# Mutations in a nanobody designed against a Sec20 family protein

Target, a Sec20 family protein from Mesangiospermae: MDGVTQAVENLKKEWGQAVSQLDENITAIESCGKTGKGTEEANYLPRLNGSAQDALQLLKSLQFQLDLLAQQLPTFDEVQSGQATLKSWDEQYKKLRISLRNANL

Starting nanobody (VHH): QVQLQESGGGLVQPGGSLRLSCAASGLTSSIAVMSWYRQAPGKERELVATTLLQFDAPQYADSVKGRFTISRDNAKNTVSLQMNSLKPEDTAVYYCNLEAVRGGGLHSYWGQGTQVTVSS

Computed backbone of the complex, before any changes:
């Protein structure tokens, strides 16, 4: 596996980790809304939202990096597969942004 | 600890050339994007040129295509911006930016900036 292909696989791994973190943050924010706060520390919800925004920014950066890197893949089929991944990531990103907004309503 | 150092700015006449350089220290082996931005007085900061540090993948703003060339020296963790056919409109502070993904986080680093002035 060449260096470009290995780098693309690394980006996909980072994507999965960032999505998982964002999902956890969204779930935690939803739980705060349902339980009415209880005894949570004053910085809990701001920390969750800050972490969620950091994850969203990371997702945007990964999309940008994959766009640049996929152009360097060795075959036409691999370049096209990278473009399909970018499209899927864009749709997933949009859904996660909406979910975060709804969790805070 | 990543640090960025720009150099190569200065005063030049229209039609002249300058070469900016940005050296990164403390960079790990992760994929990184290095970019040049510029900000003229009263304007928003704008992307000028970008590339992956480890792979040639240059992209340029339309306003500089054909005149500016971004290049990399991976052995020195350095990117350069060759600026030819300079115009007064290119007058700005030029900033080097590095974005890297490390340990599941995004890290963005900025240089201090270097002034480019194109004037008669």
């Amino acid at each position: 596996m060449d260096g470009v292909t290995q780098a693309v696989e690394n980006l996909k791994k980072e994507w999965g980790q960032a999505v998982s973190q964002l999902d956890e943050n969204i779930t935690a924010i939803e739980s705060c809304g349902k339980t009415g706060k209880g005894t949570e520390e004053a910085n809990y919800l701001p920390r969750l939202n800050g972490s969620a925004q950091d994850a969203l920014q990371l997702l945007k950066s990964l999309q940008f990096q994959l766009d640049l890197l996929a152009q360097q893949l060795p075959t036409f089929d691999e370049v096209q597969s990278g473009q399909a991944t970018l499209k899927s990531w864009d749709e997933q990103y949009k859904k996660l942004r909406i979910s975060l907004r709804n969790a805070n309503l | 600890q990543v640090q960025l150092q720009e150099s190569g700015g200065g005063l030049v006449q229209p039609g002249g050339s300058l070469r900016l350089s940005c050296a990164a220290s403390g960079l790990t082996s992760s994929i990184a994007v290095m970019s040049w931005y510029r900000q003229a007085p009263g304007k928003e900061r704008e992307l000028v040129a970008t590339t992956l540090l480890q792979f040639d993948a240059p992209q340029y703003a339309d306003s500089v295509k054909g005149r500016f060339t971004i290049s990399r020296d991976n052995a020195k963790n350095t990117v350069s911006l060759q600026m030819n056919s300079l115009k007064p409109e290119d007058t700005a502070v030029y900033y080097c930016n590095l974005e890297a993904v490390r340990g599941g986080g995004l890290h963005s680093y900025w240089g201090q900036g270097t002034q480019v002035t194109v004037s008669s």

The site was a helical surface of the target, with a hydrophobic patch (F64, L68, L69) and polar neighbors such as E14 and Q65. All three CDR loops of the binder touched it. All structures and binding effects came from computation rather than measurement.

Each step mutated the incumbent, the best binder so far. Numbering is sequential along each chain and follows no antibody scheme.

## Step 1: V33W

Binder V33, in CDR1, lay against target F64 and Q65. With V33W, predicted binding went down. No reliable pose emerged, perhaps because the rigid indole was too bulky here.

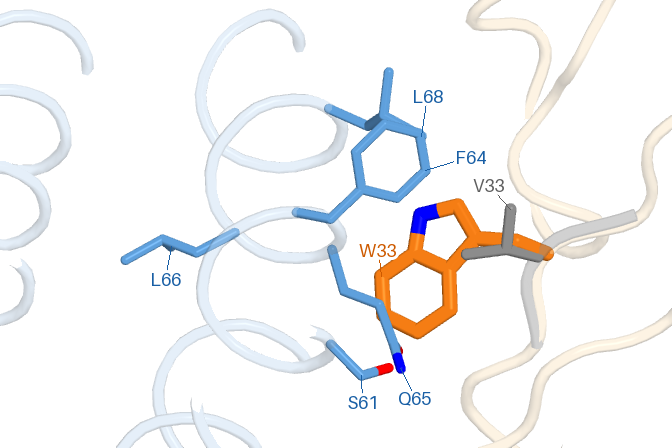
V33W overlaid on the earlier pose near target F64 and Q65, with the old side chain gray, the new one orange and target residues blue. Throughout, dashed lines are the polar contacts of just the one model drawn; a bond that most other predictions lack is treated as absent in the text.

## Step 2: V101M

In CDR3, V101 contacted target E14, L58 and L62. V101M was predicted to be affinity-reducing. The variant could not be placed with confidence; the spot may suit a short, branched side chain.

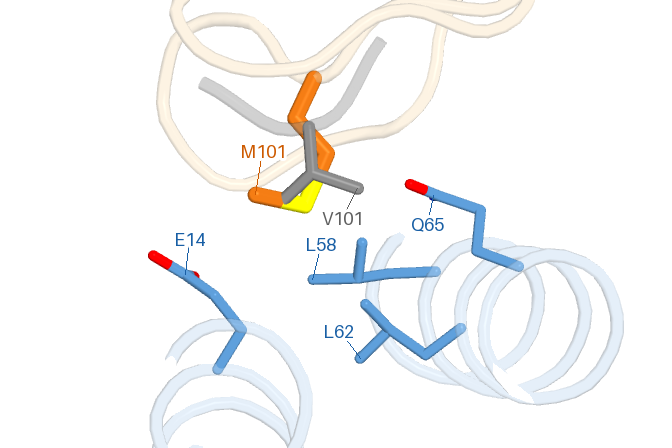
V101M with target E14, L58 and L62.

## Step 3: V33M

Binder V33 still rested on target F64 and Q65. The V33M variant was expected to bind more tightly, and became the incumbent. Methionine kept both partners and probably filled the space better than valine, while bending where tryptophan could not. Elsewhere, binder I31 gained target N10 and E14, and binder F55 traded target A7 for Q72.

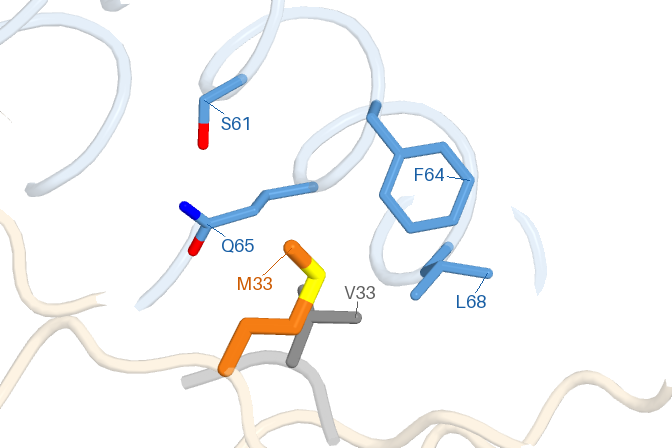
V33M beside target F64 and Q65.

## Step 4: G103S, G104L and S108N

Of these CDR3 positions, G104 grazed target L58, while G103 and S108 had no steady contact. The mutations were predicted to make a better binder, and all were carried forward. The new L104 reached target Q17 and Q21, whereas binder S103 and N108 stayed unengaged. Leucine's added surface was a plausible cause, though never tested alone.

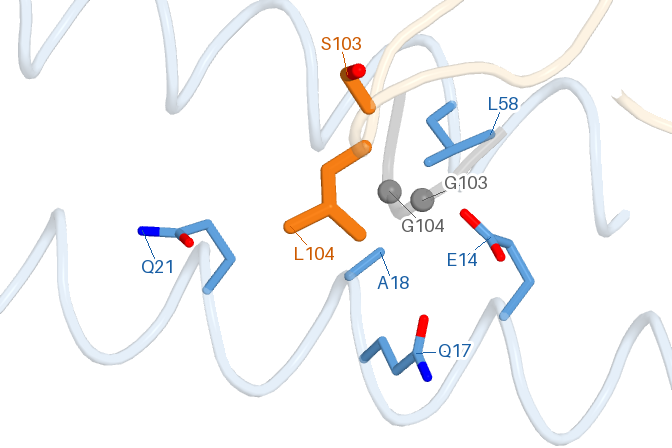
G104L and G103S with target Q17, Q21 and L58.

## Step 5: S30T, T50N, L52F and L104F

In CDR2, T50 touched target F64, and L52 touched target Q65, L68 and L69. Binder L104 met target Q17 and Q21; S30, in CDR1, had no steady partner. Incorporating the four mutations sharply reduced predicted affinity. No dependable pose remained. The larger rings may have crowded the interface, but the individual effects were unresolved.

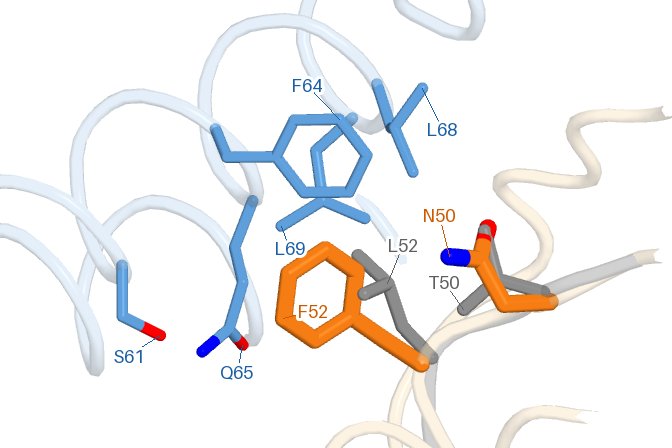
L52F and T50N overlaid on the earlier pose near target F64, L68 and L69.

## Step 6: F55V, D56Q, E99D and G105R

In CDR2, F55 covered target G3, V4, L69 and Q72, and D56 brushed that same Q72. In CDR3, E99 hydrogen-bonded to target S61, and G105 skimmed target D54 and L58. The variant improved modelled binding and became the incumbent.

Binder R105 now lay against target D54 and formed a salt bridge with it. Binder V55 retained target V4 and L69, while binder Q56 and D99 made no steady contact. The new charge pair may have outweighed the lost hydrogen bond, although no mutation was isolated.

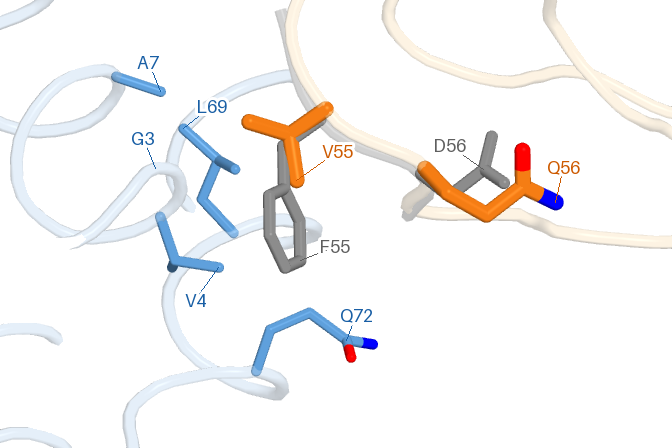
F55V and D56Q with target V4, L69 and Q72.

## Step 7: A57R, L104T and R105P

A57, in CDR2, touched target L68. Binder L104 now lay on target Q17, A18 and L58, and binder R105 paired with target D54. With these mutations, predicted binding fell steeply. The pose was uncertain. Proline cannot form a salt bridge and may also have distorted CDR3, though the other mutations could have contributed.

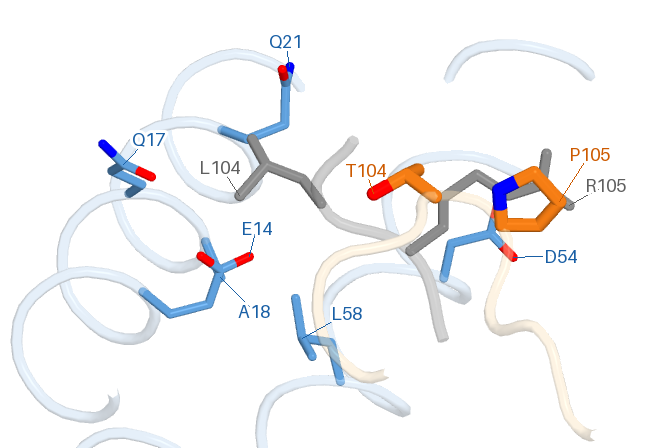
L104T and R105P overlaid on the earlier pose near target Q17, D54 and L58.

## Step 8: V101W

Binder V101 sat against target E14 and L58. V101W was computed to be strongly affinity-reducing. As with methionine, no reliable pose was found, suggesting little room for anything larger than valine.

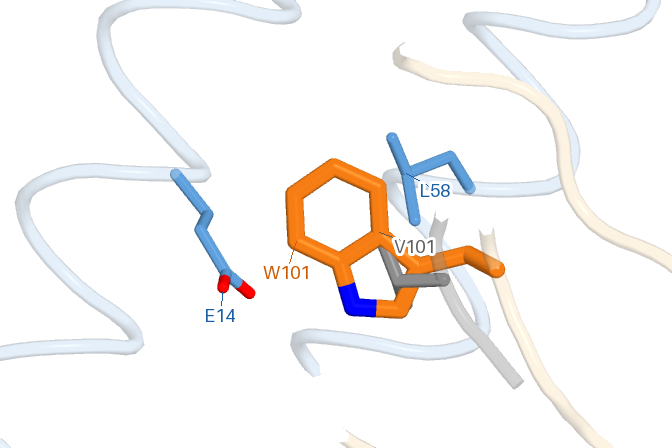
V101W with target E14 and L58.

## Step 9: Q54I, V101L and L104S

Q54, in CDR2, touched target A7 and hydrogen-bonded to target N10. Binder V101 and L104 together covered target E14, Q17, A18 and L58. The variant was expected to bind far more weakly than the incumbent. Its placement was unresolved. Removing a hydrogen-bonding amide, enlarging position 101 and shrinking position 104 could each have hurt.

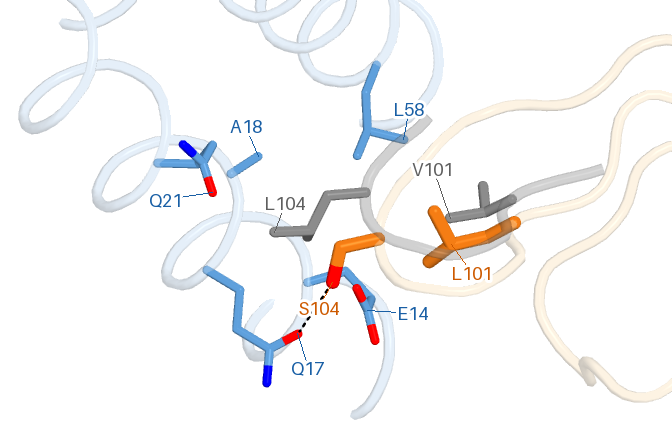
L104S and V101L with target E14, Q17, A18 and L58.

## Step 10: L52F

Binder L52 nestled against target Q65, L68 and L69. L52F alone was predicted to make a much poorer binder. Phenylalanine kept those partners, but binder I31, T50 and Q54 lost their packing against target E14, F64 and A7, respectively. The ring probably wedged the surrounding interface apart.

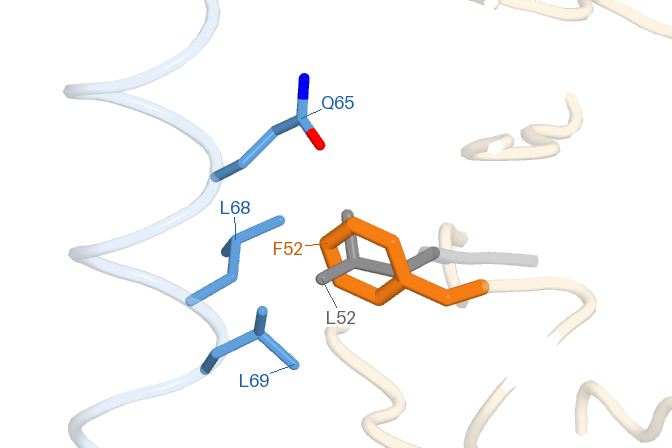
L52F with target Q65, L68 and L69.

## Step 11: I31F, V55F, P58T and R105K

Binder I31 contacted target N10 and E14, binder V55 met target V4 and L69, and binder R105 bridged to target D54. P58, in CDR2, had no steady partner. Incorporating the mutations greatly lowered computed affinity.

Binder F55 added target G3 and A7, and binder T58 grazed target L68. However, binder F31 kept only target N10, and binder K105 touched target D54 without a salt bridge. Binder M33, Q54 and V101 also lost contacts. Positive charge alone apparently did not reproduce arginine's pairing.

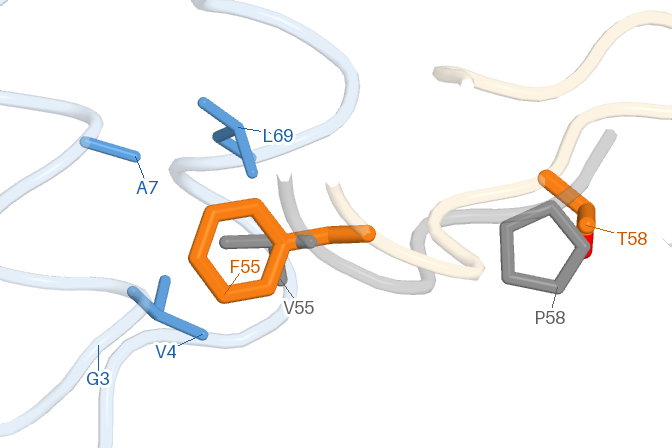
V55F and P58T with target G3, V4, A7 and L69.

## Step 12: V55N

Binder V55 leaned on target V4 and L69. V55N reduced modelled binding severely. Asparagine found no steady contact, and the binder adopted a different pose. A polar amide likely made a poor partner for these aliphatic side chains.

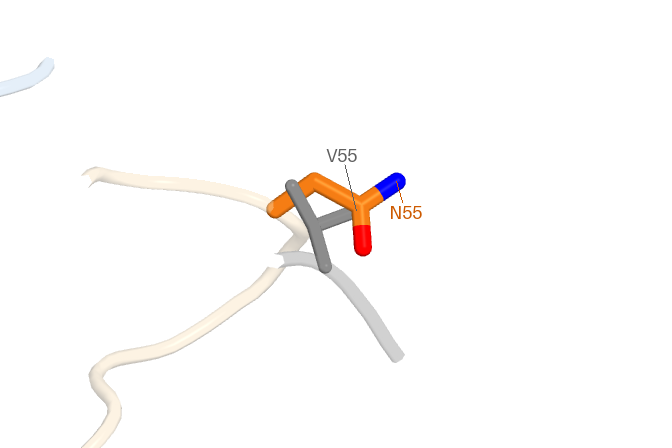
V55N, with the earlier binder overlaid on the variant's pose.

## Step 13: L52A

Binder L52 contacted target Q65, L68 and L69. With L52A, predicted binding dropped sharply. No trustworthy pose resulted. Alanine probably left a gap where phenylalanine had crowded, pointing to a narrow size preference.

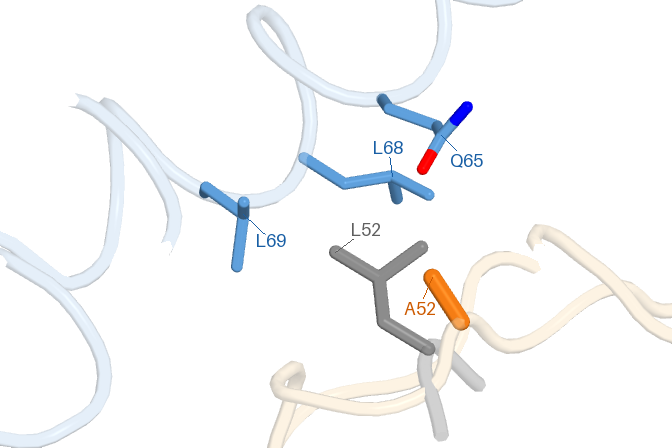
L52A with target Q65, L68 and L69.

## Step 14: I31L, L52Q and L104Q

These mutations spanned all three loops: I31 touched target N10 and E14, L52 touched target Q65, L68 and L69, and L104 touched target Q17, A18 and L58. The set was predicted to be strongly affinity-reducing. The complex could not be modelled confidently. Replacing two leucines with polar glutamines plausibly cost hydrophobic packing.

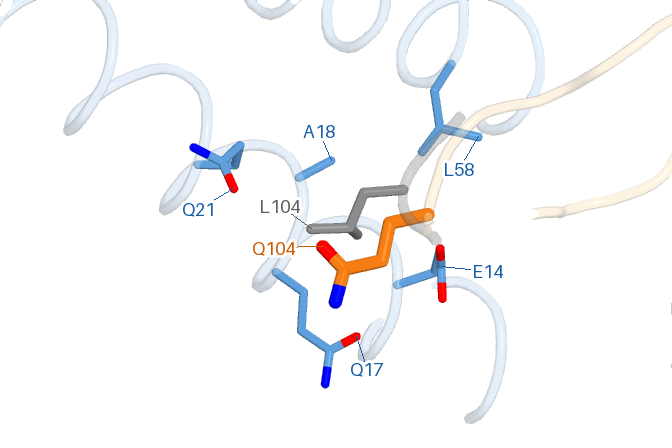
L104Q overlaid on the earlier pose near target Q17, A18 and L58.

## Step 15: I31G, Q54D, R105H and L106I

Binder I31 and Q54 together engaged target A7, N10 and E14. In CDR3, R105 paired with target D54, and L106 rested on target S61. The variant was expected to bind much more weakly.

Binder G31 and H105 only brushed target Q65 and L58, respectively, the new aspartate had no steady partner, and binder I106 shifted to target Q57. Binder T50 gained target L68, but binder M33, Q59 and V101 lost contacts. Losing both the hydrogen bond and the salt bridge probably contributed.

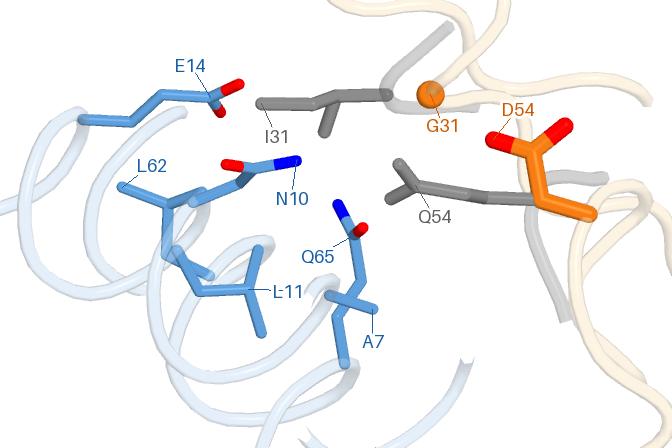
I31G and Q54D with target A7, N10, E14 and Q65.

## Step 16: Q54L, A57L and L104N

Binder Q54 engaged target A7 and N10, binder A57 touched target L68, and binder L104 covered target Q17, A18 and L58. The mutations were predicted to leave a far poorer binder.

Binder L57 spread across target L68, L69 and Q72, but binder L54 was unengaged and binder N104 kept only target Q17. Binder T50 and Q59 lost target F64, and binder R105 lost its packing against target D54. Extra contact at one position apparently could not offset these losses.

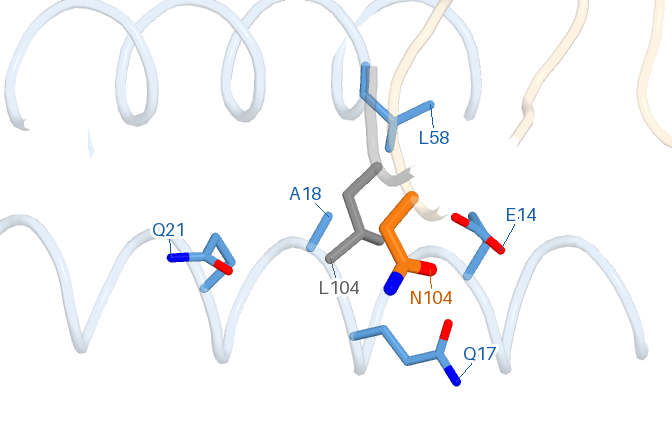
L104N with target Q17, A18 and L58.

## Step 17: A32S

A32, in CDR1, made only glancing contact with target Q65. Incorporating A32S left predicted affinity about the same, and the incumbent was retained. Serine remained equally peripheral, which may explain the tolerance, although binder M33 lost target Q65 and binder Q54 lost target A7.

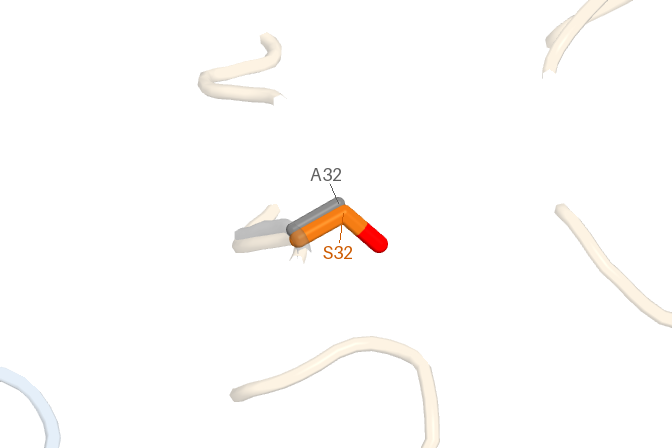
A32S, with no target residue near enough to be drawn.

## Step 18: Q54M, V55W and L104H

Binder Q54 met target A7 and N10, binder V55 met target V4 and L69, and binder L104 met target Q17, A18 and L58. The variant greatly weakened computed binding. Without a reliable pose, contacts could not explain why; the lost amide and the bulky tryptophan were both candidates.

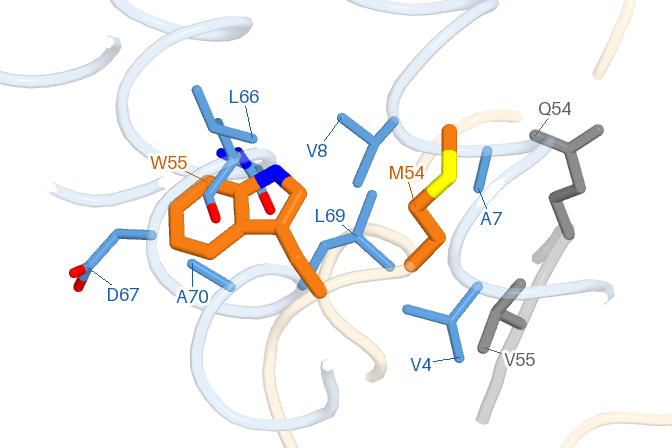
V55W and Q54M overlaid on the earlier pose near target V4, A7 and L69.

## Final design

The best design came from step 6 and carried V33M, F55V, D56Q, E99D, G103S, G104L, G105R and S108N. It was predicted to bind far better than the starting nanobody, with a confidently modelled interface.

Final sequence: QVQLQESGGGLVQPGGSLRLSCAASGLTSSIAMMSWYRQAPGKERELVATTLLQVQAPQYADSVKGRFTISRDNAKNTVSLQMNSLKPEDTAVYYCNLDAVRSLRLHNYWGQGTQVTVSS

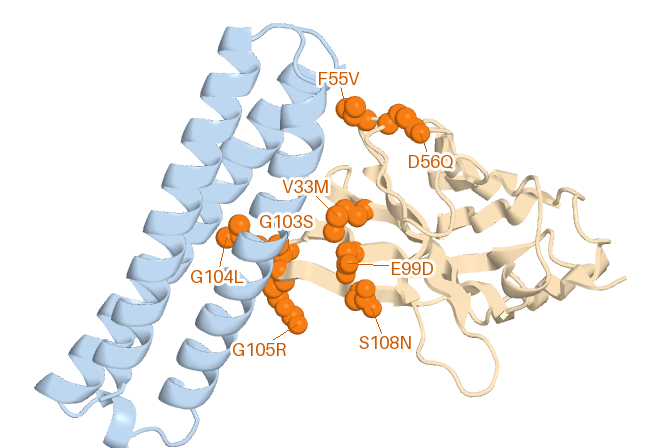
The final complex, with the target pale blue, the binder pale orange and side chains that differ from the start as orange spheres.

## What this target wanted from a binder

The predictions favored closely sized nonpolar side chains around target F64, Q65, L68 and L69: flexible methionine at binder position 33, leucine at 52 and valine at 55. Binder T50, A57 and Q59 completed this patch. Beside target E14 and L58, they favored compact valine at binder position 101.

Other preferences rested on combined mutations and were less certain. These were, on the binder, isoleucine at 31, glutamine at 54 to hydrogen-bond with target N10, leucine at 104 against target Q17, A18 and L58, and arginine at 105 to pair with target D54.

The predictions argued against tryptophan at binder position 33, phenylalanine or alanine at 52, polar asparagine at 55 and larger side chains at 101. Fit appeared to matter more than bulk, since a larger residue could keep its own contacts while others were lost across the interface.